# Fitting a nanobody to a fibronectin type-III domain

The surface this nanobody covers is mostly β-strand, rich in lysine and arginine, with histidines, a threonine and a tyrosine among them. It belongs to a fibronectin type-III domain-containing protein from Boreoeutheria. All structures and binding outcomes here are computed, not measured.

Target sequence: MASLFPGVTDPSAPPAPANLQLANSTVNSDGTVTVTIAWDLPEEPDIPVHHYKVFWSWTVSNKSLVPTKKKRRKTTDGLQNFVILERLQPDYDYTVELQAITYWGQTRLKSAKVSLHFTSPHPTNYSK

Starting nanobody: QVQLVESGGGLVQAGGSLRLSCAASGRTFNDDSMGWFRQAPGKEREFVAVVDEFGMQPDYAHSVKGRFTISRDNAKNTVYLQMNSLKPEDTAVYYCAVLEDIDDYSEFAYWGQGTQVTVSS

Backbone model:
């Protein structure tokens, strides 16, 4: 049976995103952190990327005896090469994972996840 | 704040159909995989169906495959379970859930309160 896309007869996972990096980080006036995560889009993919799945996680050691891992997720359009993550805590170690998602019919095809680690900035007391 | 509210349960004869709905509030879940689980009396909660954030990659427990269909409407912040050809062994409380990852049914962020489905012979 002929493929819906020329040259694609057996769908395969999209390539892992390249050059995942922290492009910007800003401490907001309320003490939260906003970061921009960026990557390279694939050139001429066999199947267009439908969206990217972004995960970020950190460990909270507040008044609990046992540290608690937090994880959040967000999607962004397959033509977008960045995402803005908001309301991060200052002075935490974050792990960001990124995965490209394509669909062949209803079948979800997923790239390998790539990851980025960073420490969010410390807030300043300029405004008090 | 975040609430998942199931509806559409009830009593139905074997061979009948029901459609469950799960309305989410407090935030949108357009970025999240969602699923259905069930718990019969005296049994552990078991996986029923899951669908990804775009309504794709549906997956089903073997016992319901071919009879149940999961779908979602992100504009309404709602996930559905169409249950056809119901059997007495489908009797359970049905829960909707937001999953941490579609590939790991053991990790989930939110549960609903449940809706009872009773299938009479």

Numbering is sequential along each chain, rather than by an antibody scheme. In the starting model, the binder's CDR1 lies against target Arg73 through Thr75, its CDR2 covers the region around target His51, Tyr103 and Arg108, and its CDR3 reaches target Arg73, Lys110 and Lys113. Each variant is made from the best design so far, the parent.

## D31N/D52E

Versus the parent, D31N/D52E is predicted to bind worse. In the parent, binder Asp31 hydrogen-bonds to target Thr75, while binder Asp52 hydrogen-bonds to target Tyr103 and forms a salt bridge with Arg108. The variant cannot be placed reliably, so its contacts are unknown. Either the lost charge or the longer acid could be responsible, and neither edit is kept.

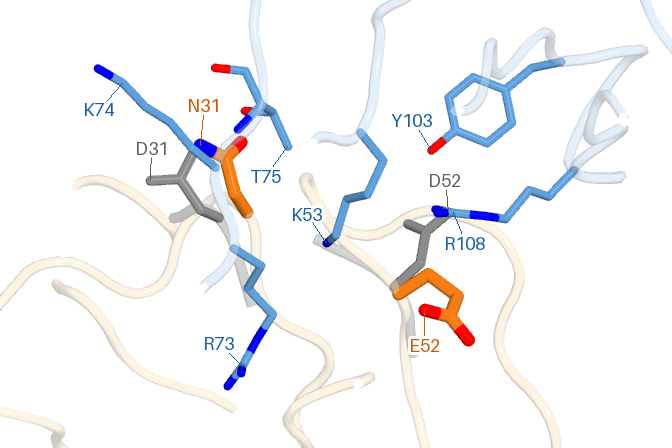
D31N/D52E laid onto the parent's pose, with old side chains gray, new ones orange, and target residues, including Thr75, Tyr103 and Arg108, blue. Each close-up shows one of several predicted models, with close polar atoms joined by dashes; the discussion ignores those that don't recur across predictions.

## D52V

The D52V variant underperforms the parent in predicted binding. Again the model settles on no dependable pose. Valine can supply neither the hydrogen bond to target Tyr103 nor the charge for Arg108, which suggests that this site suits a short acid. The binder keeps Asp52.

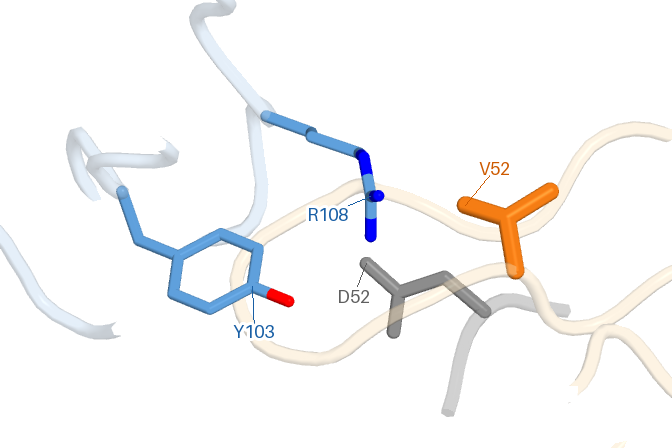
D52V superposed on the parent's pose, beside target Tyr103 and Arg108.

## Q57A

With Q57A, predicted affinity improves greatly over the parent. Binder Gln57 lies against target Arg108, hydrogen-bonds to its backbone, and makes a main-chain hydrogen bond with target Gln106. Alanine retains only the packing on Arg108, and binder Asp52 and Phe54 lose some packing too.

These losses do not explain the gain, though a small side chain may let CDR2 settle with less strain. Q57A is carried forward.

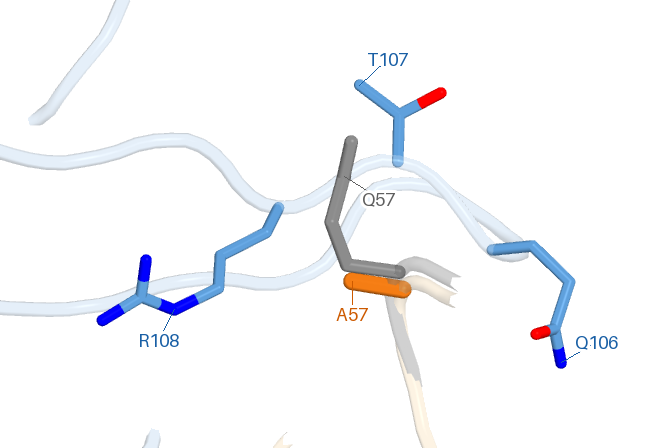
Q57A beside target Gln106, Thr107 and Arg108.

## V98W

Following V98W, the binder is expected to hold the target about as tightly as the parent does. Valine only grazes target Arg73, and the much larger tryptophan does no more, so the ring seems to add no useful interface. Binder Asp31 and Glu53 shed some contact at no evident cost. Valine stays.

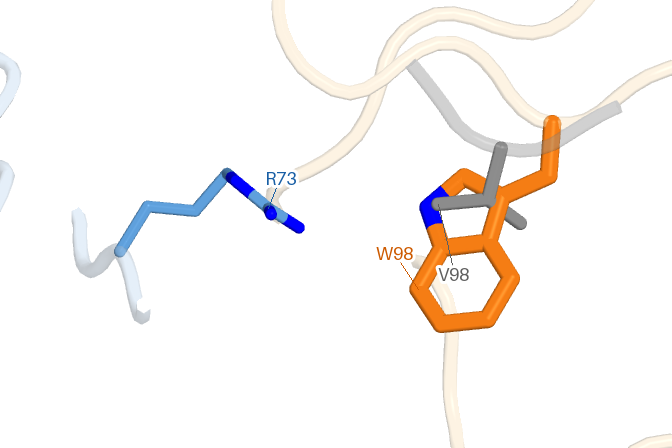
V98W near target Arg73.

## A109D

Compared with the parent, A109D binds better in the model. Binder Ala109, in CDR3, hardly reaches target Arg73, whereas aspartate forms a salt bridge with it. In exchange, binder Glu100 gives up its salt bridge and backbone hydrogen bond to that arginine, and binder Asp31 loses its backbone hydrogen bond to target Lys53. Position 109 may simply be the better place from which to pair with Arg73. A109D joins Q57A in the parent.

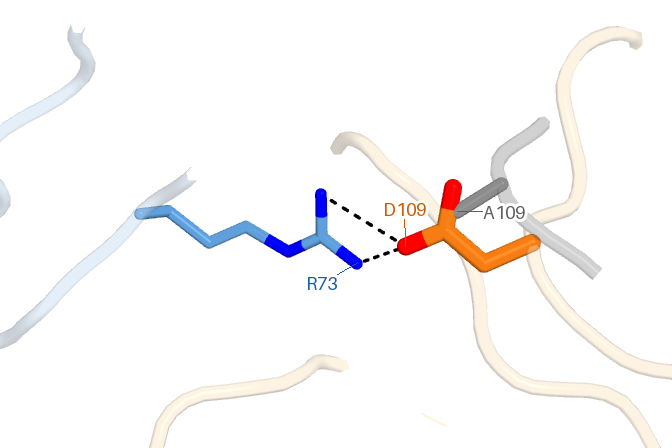
A109D beside target Arg73.

## L99Y

The L99Y variant's predicted binding parallels the parent's. Binder Leu99 hydrogen-bonds to target Arg73 through its backbone, and tyrosine does the same. A main-chain contact can survive a change of side chain, which probably accounts for the tie. The parent keeps leucine.

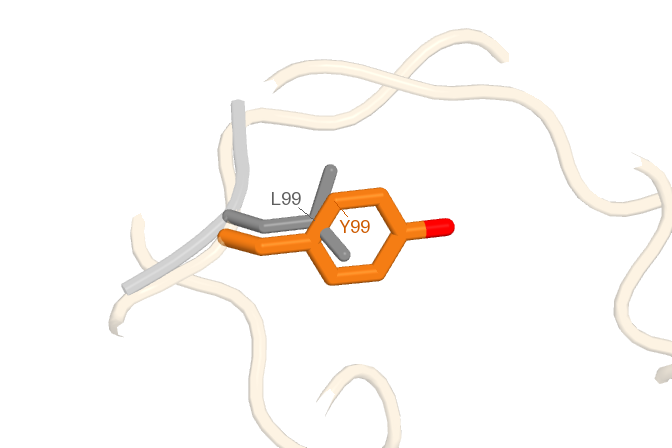
L99Y, with no target residue near enough to be drawn.

## D31Y

With D31Y, computed affinity falls far below the parent's. Binder Asp31 hydrogen-bonds to both the side chain and the backbone of target Thr75. Tyrosine still rests on target Lys74 and Thr75 but makes neither bond, and target Arg73 switches its salt bridge from binder Asp109 back to Glu100. Packing alone appears to be a poor substitute for the short carboxylate, and the edit is dropped.

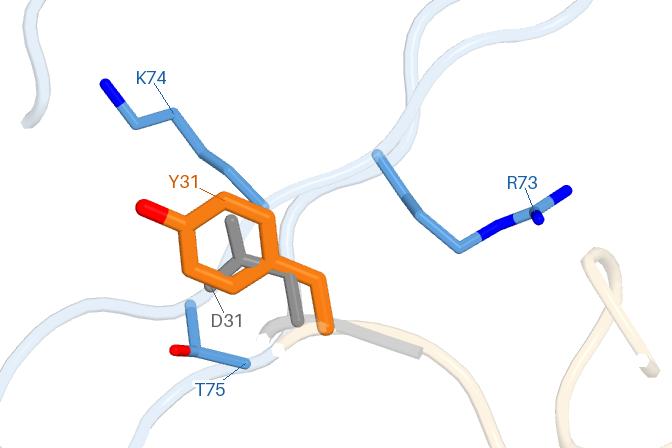
D31Y against target Arg73, Lys74 and Thr75.

## F54M/P58T

Following F54M/P58T, the binder is predicted to grip the target more tightly. Binder Phe54 sits against target His50 and His51; methionine preserves that contact and also reaches Thr75. Binder Pro58 just brushes target Gln106, and threonine has no lasting contact.

A flexible methionine may follow this surface better than a rigid ring, but removing proline could also relax the backbone, so the credit cannot be divided. Both edits enter the parent.

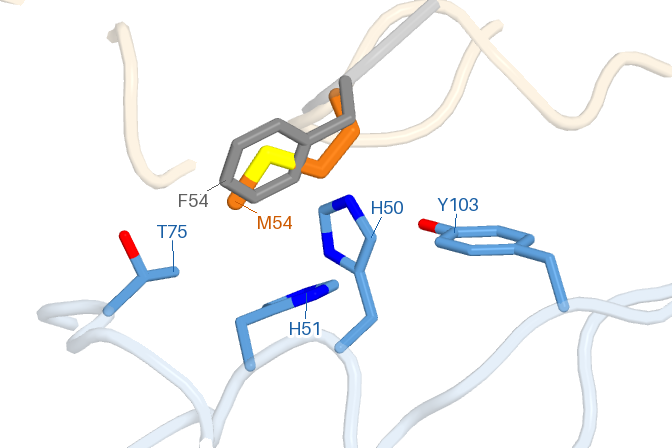
F54M among target His50, His51, Thr75 and Tyr103.

## M56I

Versus the parent, M56I is modelled to bind about equally well. Both methionine and isoleucine lean on target Tyr103, whose ring seems content with either hydrophobic shape. The binder retains Met56.

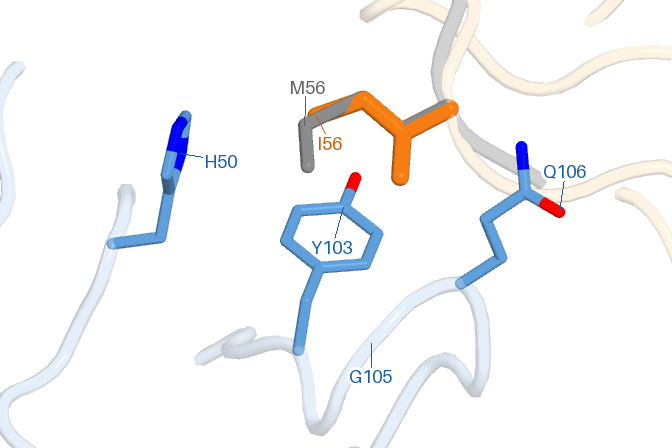
M56I near target His50, Tyr103, Gly105 and Gln106.

## D32T/E53D

The D32T/E53D variant's predicted binding trails the parent's by a wide margin. Binder Thr32 touches target Arg73 but cannot replace the aspartate's salt bridge. Shortening binder Glu53 preserves its hydrogen bond to target His51 and salt bridge to Arg108, but costs the bridge to Lys53 and the packing on His51 and Lys53. Binder Met54 also leaves target Thr75. Lost charge pairing at either site is a plausible cause, and both edits are discarded.

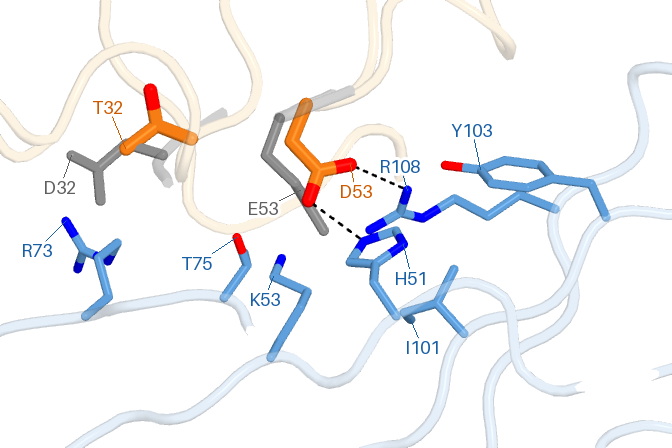
D32T/E53D with target residues including His51, Lys53, Arg73 and Arg108.

## I102M

With I102M, predicted affinity stays near the parent's level. Binder Ile102 packs against target Arg108, and methionine takes over that role. Arginine offers a long surface that either nonpolar side chain can apparently cover. The parent is unchanged.

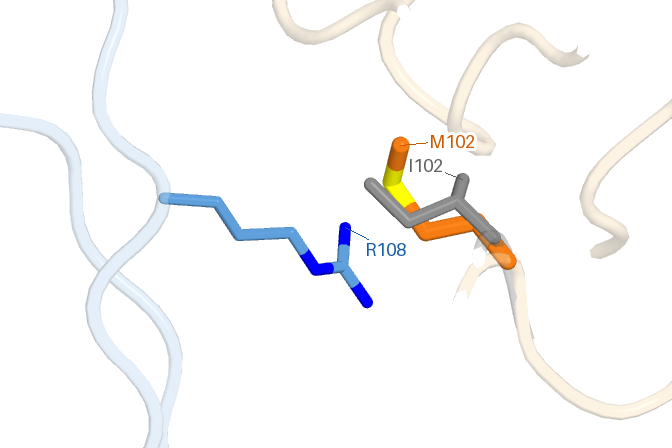
I102M beside target Arg108.

## D32Y/M54V

Following D32Y/M54V, the binder is expected to hold the target less tightly. Binder Tyr32 lies against target Arg73 where aspartate makes a salt bridge. Binder Val54 still meets target His50 and His51 but trades Thr75 for Tyr103. New contacts from binder Asp31 and Leu99 to Arg73 evidently do not compensate. Once more, losing the acid at 32 accompanies a setback, though neither variant isolates it. Neither edit is kept.

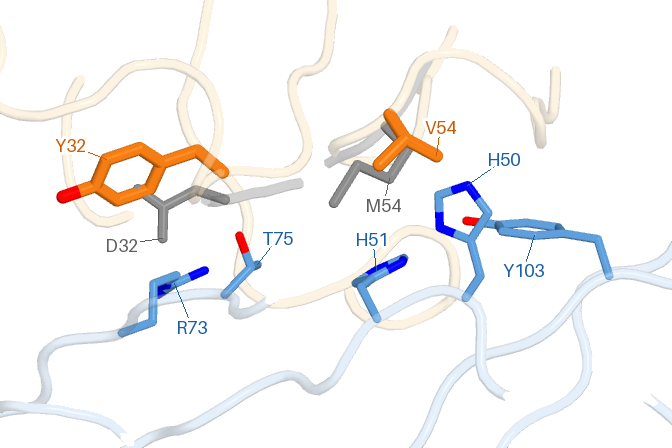
D32Y/M54V with target His50, His51, Arg73, Thr75 and Tyr103.

## N30S

Against the parent, N30S is computed to bind about as well. Neither asparagine nor serine makes persistent contact with the target from this CDR1 position, so there is probably little to gain or lose. The binder keeps Asn30.

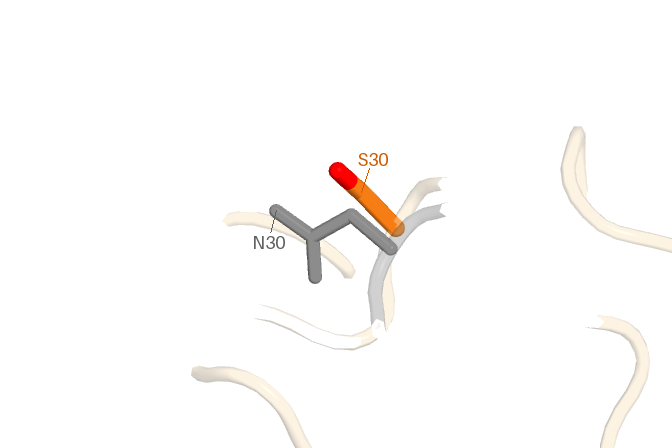
N30S, with no target residue within drawing distance.

## D31E/E53Y

The D31E/E53Y variant greatly underperforms the parent in modelled binding. Binder Glu31 retains the charge but loses the hydrogen bonds to target Thr75 and the packing there, and only skims Arg73. Binder Tyr53 still hydrogen-bonds to target His51 and lies against His51 and Lys53, but cannot form salt bridges with Lys53 and Arg108.

Elsewhere, binder Ala57 gains contact with target Tyr103, while binder Met54 and Asp101 lose target Thr75 and Lys110, respectively. Length at 31 and charge at 53 may both matter. The parent stands.

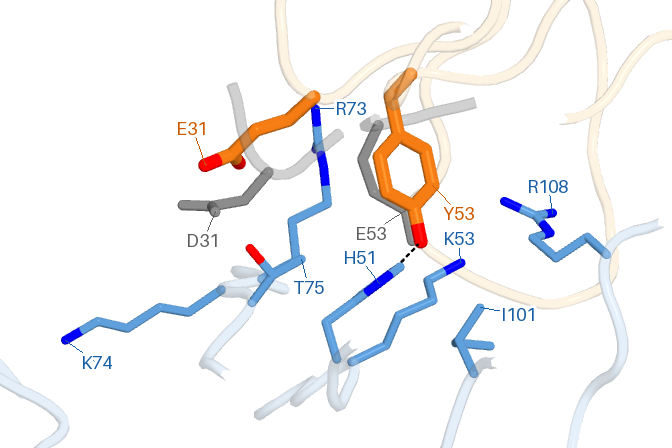
D31E/E53Y with target residues including His51, Lys53, Arg73, Thr75 and Arg108.

## S33Y/L99R

With S33Y/L99R, predicted affinity is sharply diminished versus the parent. Binder Ser33 scarcely meets target Lys53, whereas tyrosine packs against and hydrogen-bonds to target Arg108. Binder Arg99 makes no stable contact, where leucine grazes target Arg73.

The whole pose moves: binder Ile102 picks up target Lys71, but binder Glu53, Met54 and Glu100 all lose contacts. The tyrosine's bulk may displace the loops, or this basic surface may repel the new arginine. Both edits are left behind.

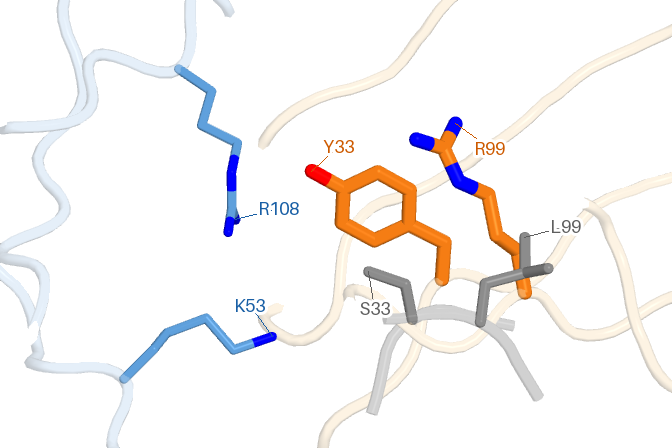
S33Y/L99R near target Lys53 and Arg108.

## D104E

Following D104E, the nanobody is predicted to bind about as tightly as the parent. Neither acid engages the target consistently and the charge is unchanged, which fits a neutral result. The binder retains Asp104.

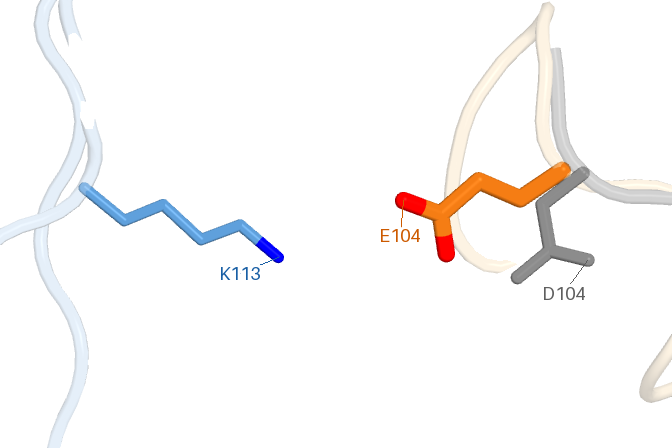
D104E near target Lys113.

## The final design and what the target wants

The best design overall is Q57A/A109D/F54M/P58T. It is predicted to bind far better than the starting nanobody, and its interface is modelled with confidence.

Final sequence: QVQLVESGGGLVQAGGSLRLSCAASGRTFNDDSMGWFRQAPGKEREFVAVVDEMGMATDYAHSVKGRFTISRDNAKNTVYLQMNSLKPEDTAVYYCAVLEDIDDYSEFDYWGQGTQVTVSS

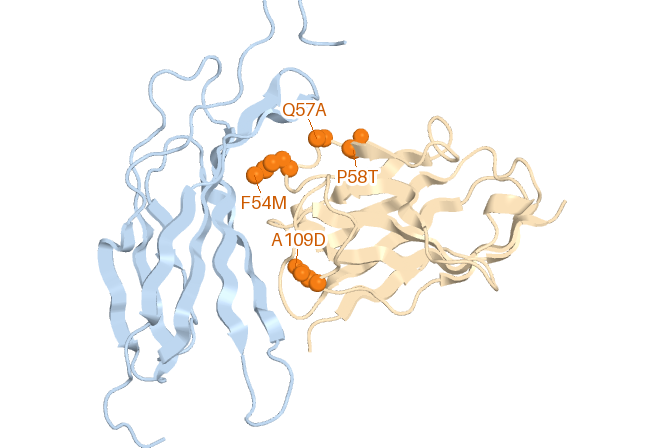
The final complex, with the target pale blue, the binder pale orange, and the side chains changed by Q57A/A109D/F54M/P58T as orange spheres.

The predictions favor acids placed precisely against this basic face. In CDR1, Asp31 hydrogen-bonds to target Thr75, and Asp32 shares target Arg73 with CDR3's Asp109. In CDR2, Asp52 engages target Tyr103 and Arg108, while Glu53 has the reach for target His51, Lys53 and Arg108. In CDR3, Glu100 pairs with target Lys71 and Lys113, Asp101 with target Arg108 and Lys110, and Asp103 with target Lys110, although these last three acids are never edited.

Around the charges, the models favor modest nonpolar side chains on the binder: alanine at 57, methionine at 54 (introduced together with threonine at 58), and either methionine or isoleucine at 56 and 102. The single edits tried at 30, 98, 99 and 104 make little difference.

They argue against replacing binder Asp31 or Asp52, and against neutralizing Asp32 or shortening or neutralizing Glu53, though the evidence at 32 and 53 comes only from paired edits. They also disfavor a bulky residue at 33 combined with a positive charge at 99. Where an acid already has partners on this target, the safest predicted choice is to preserve both its charge and its length.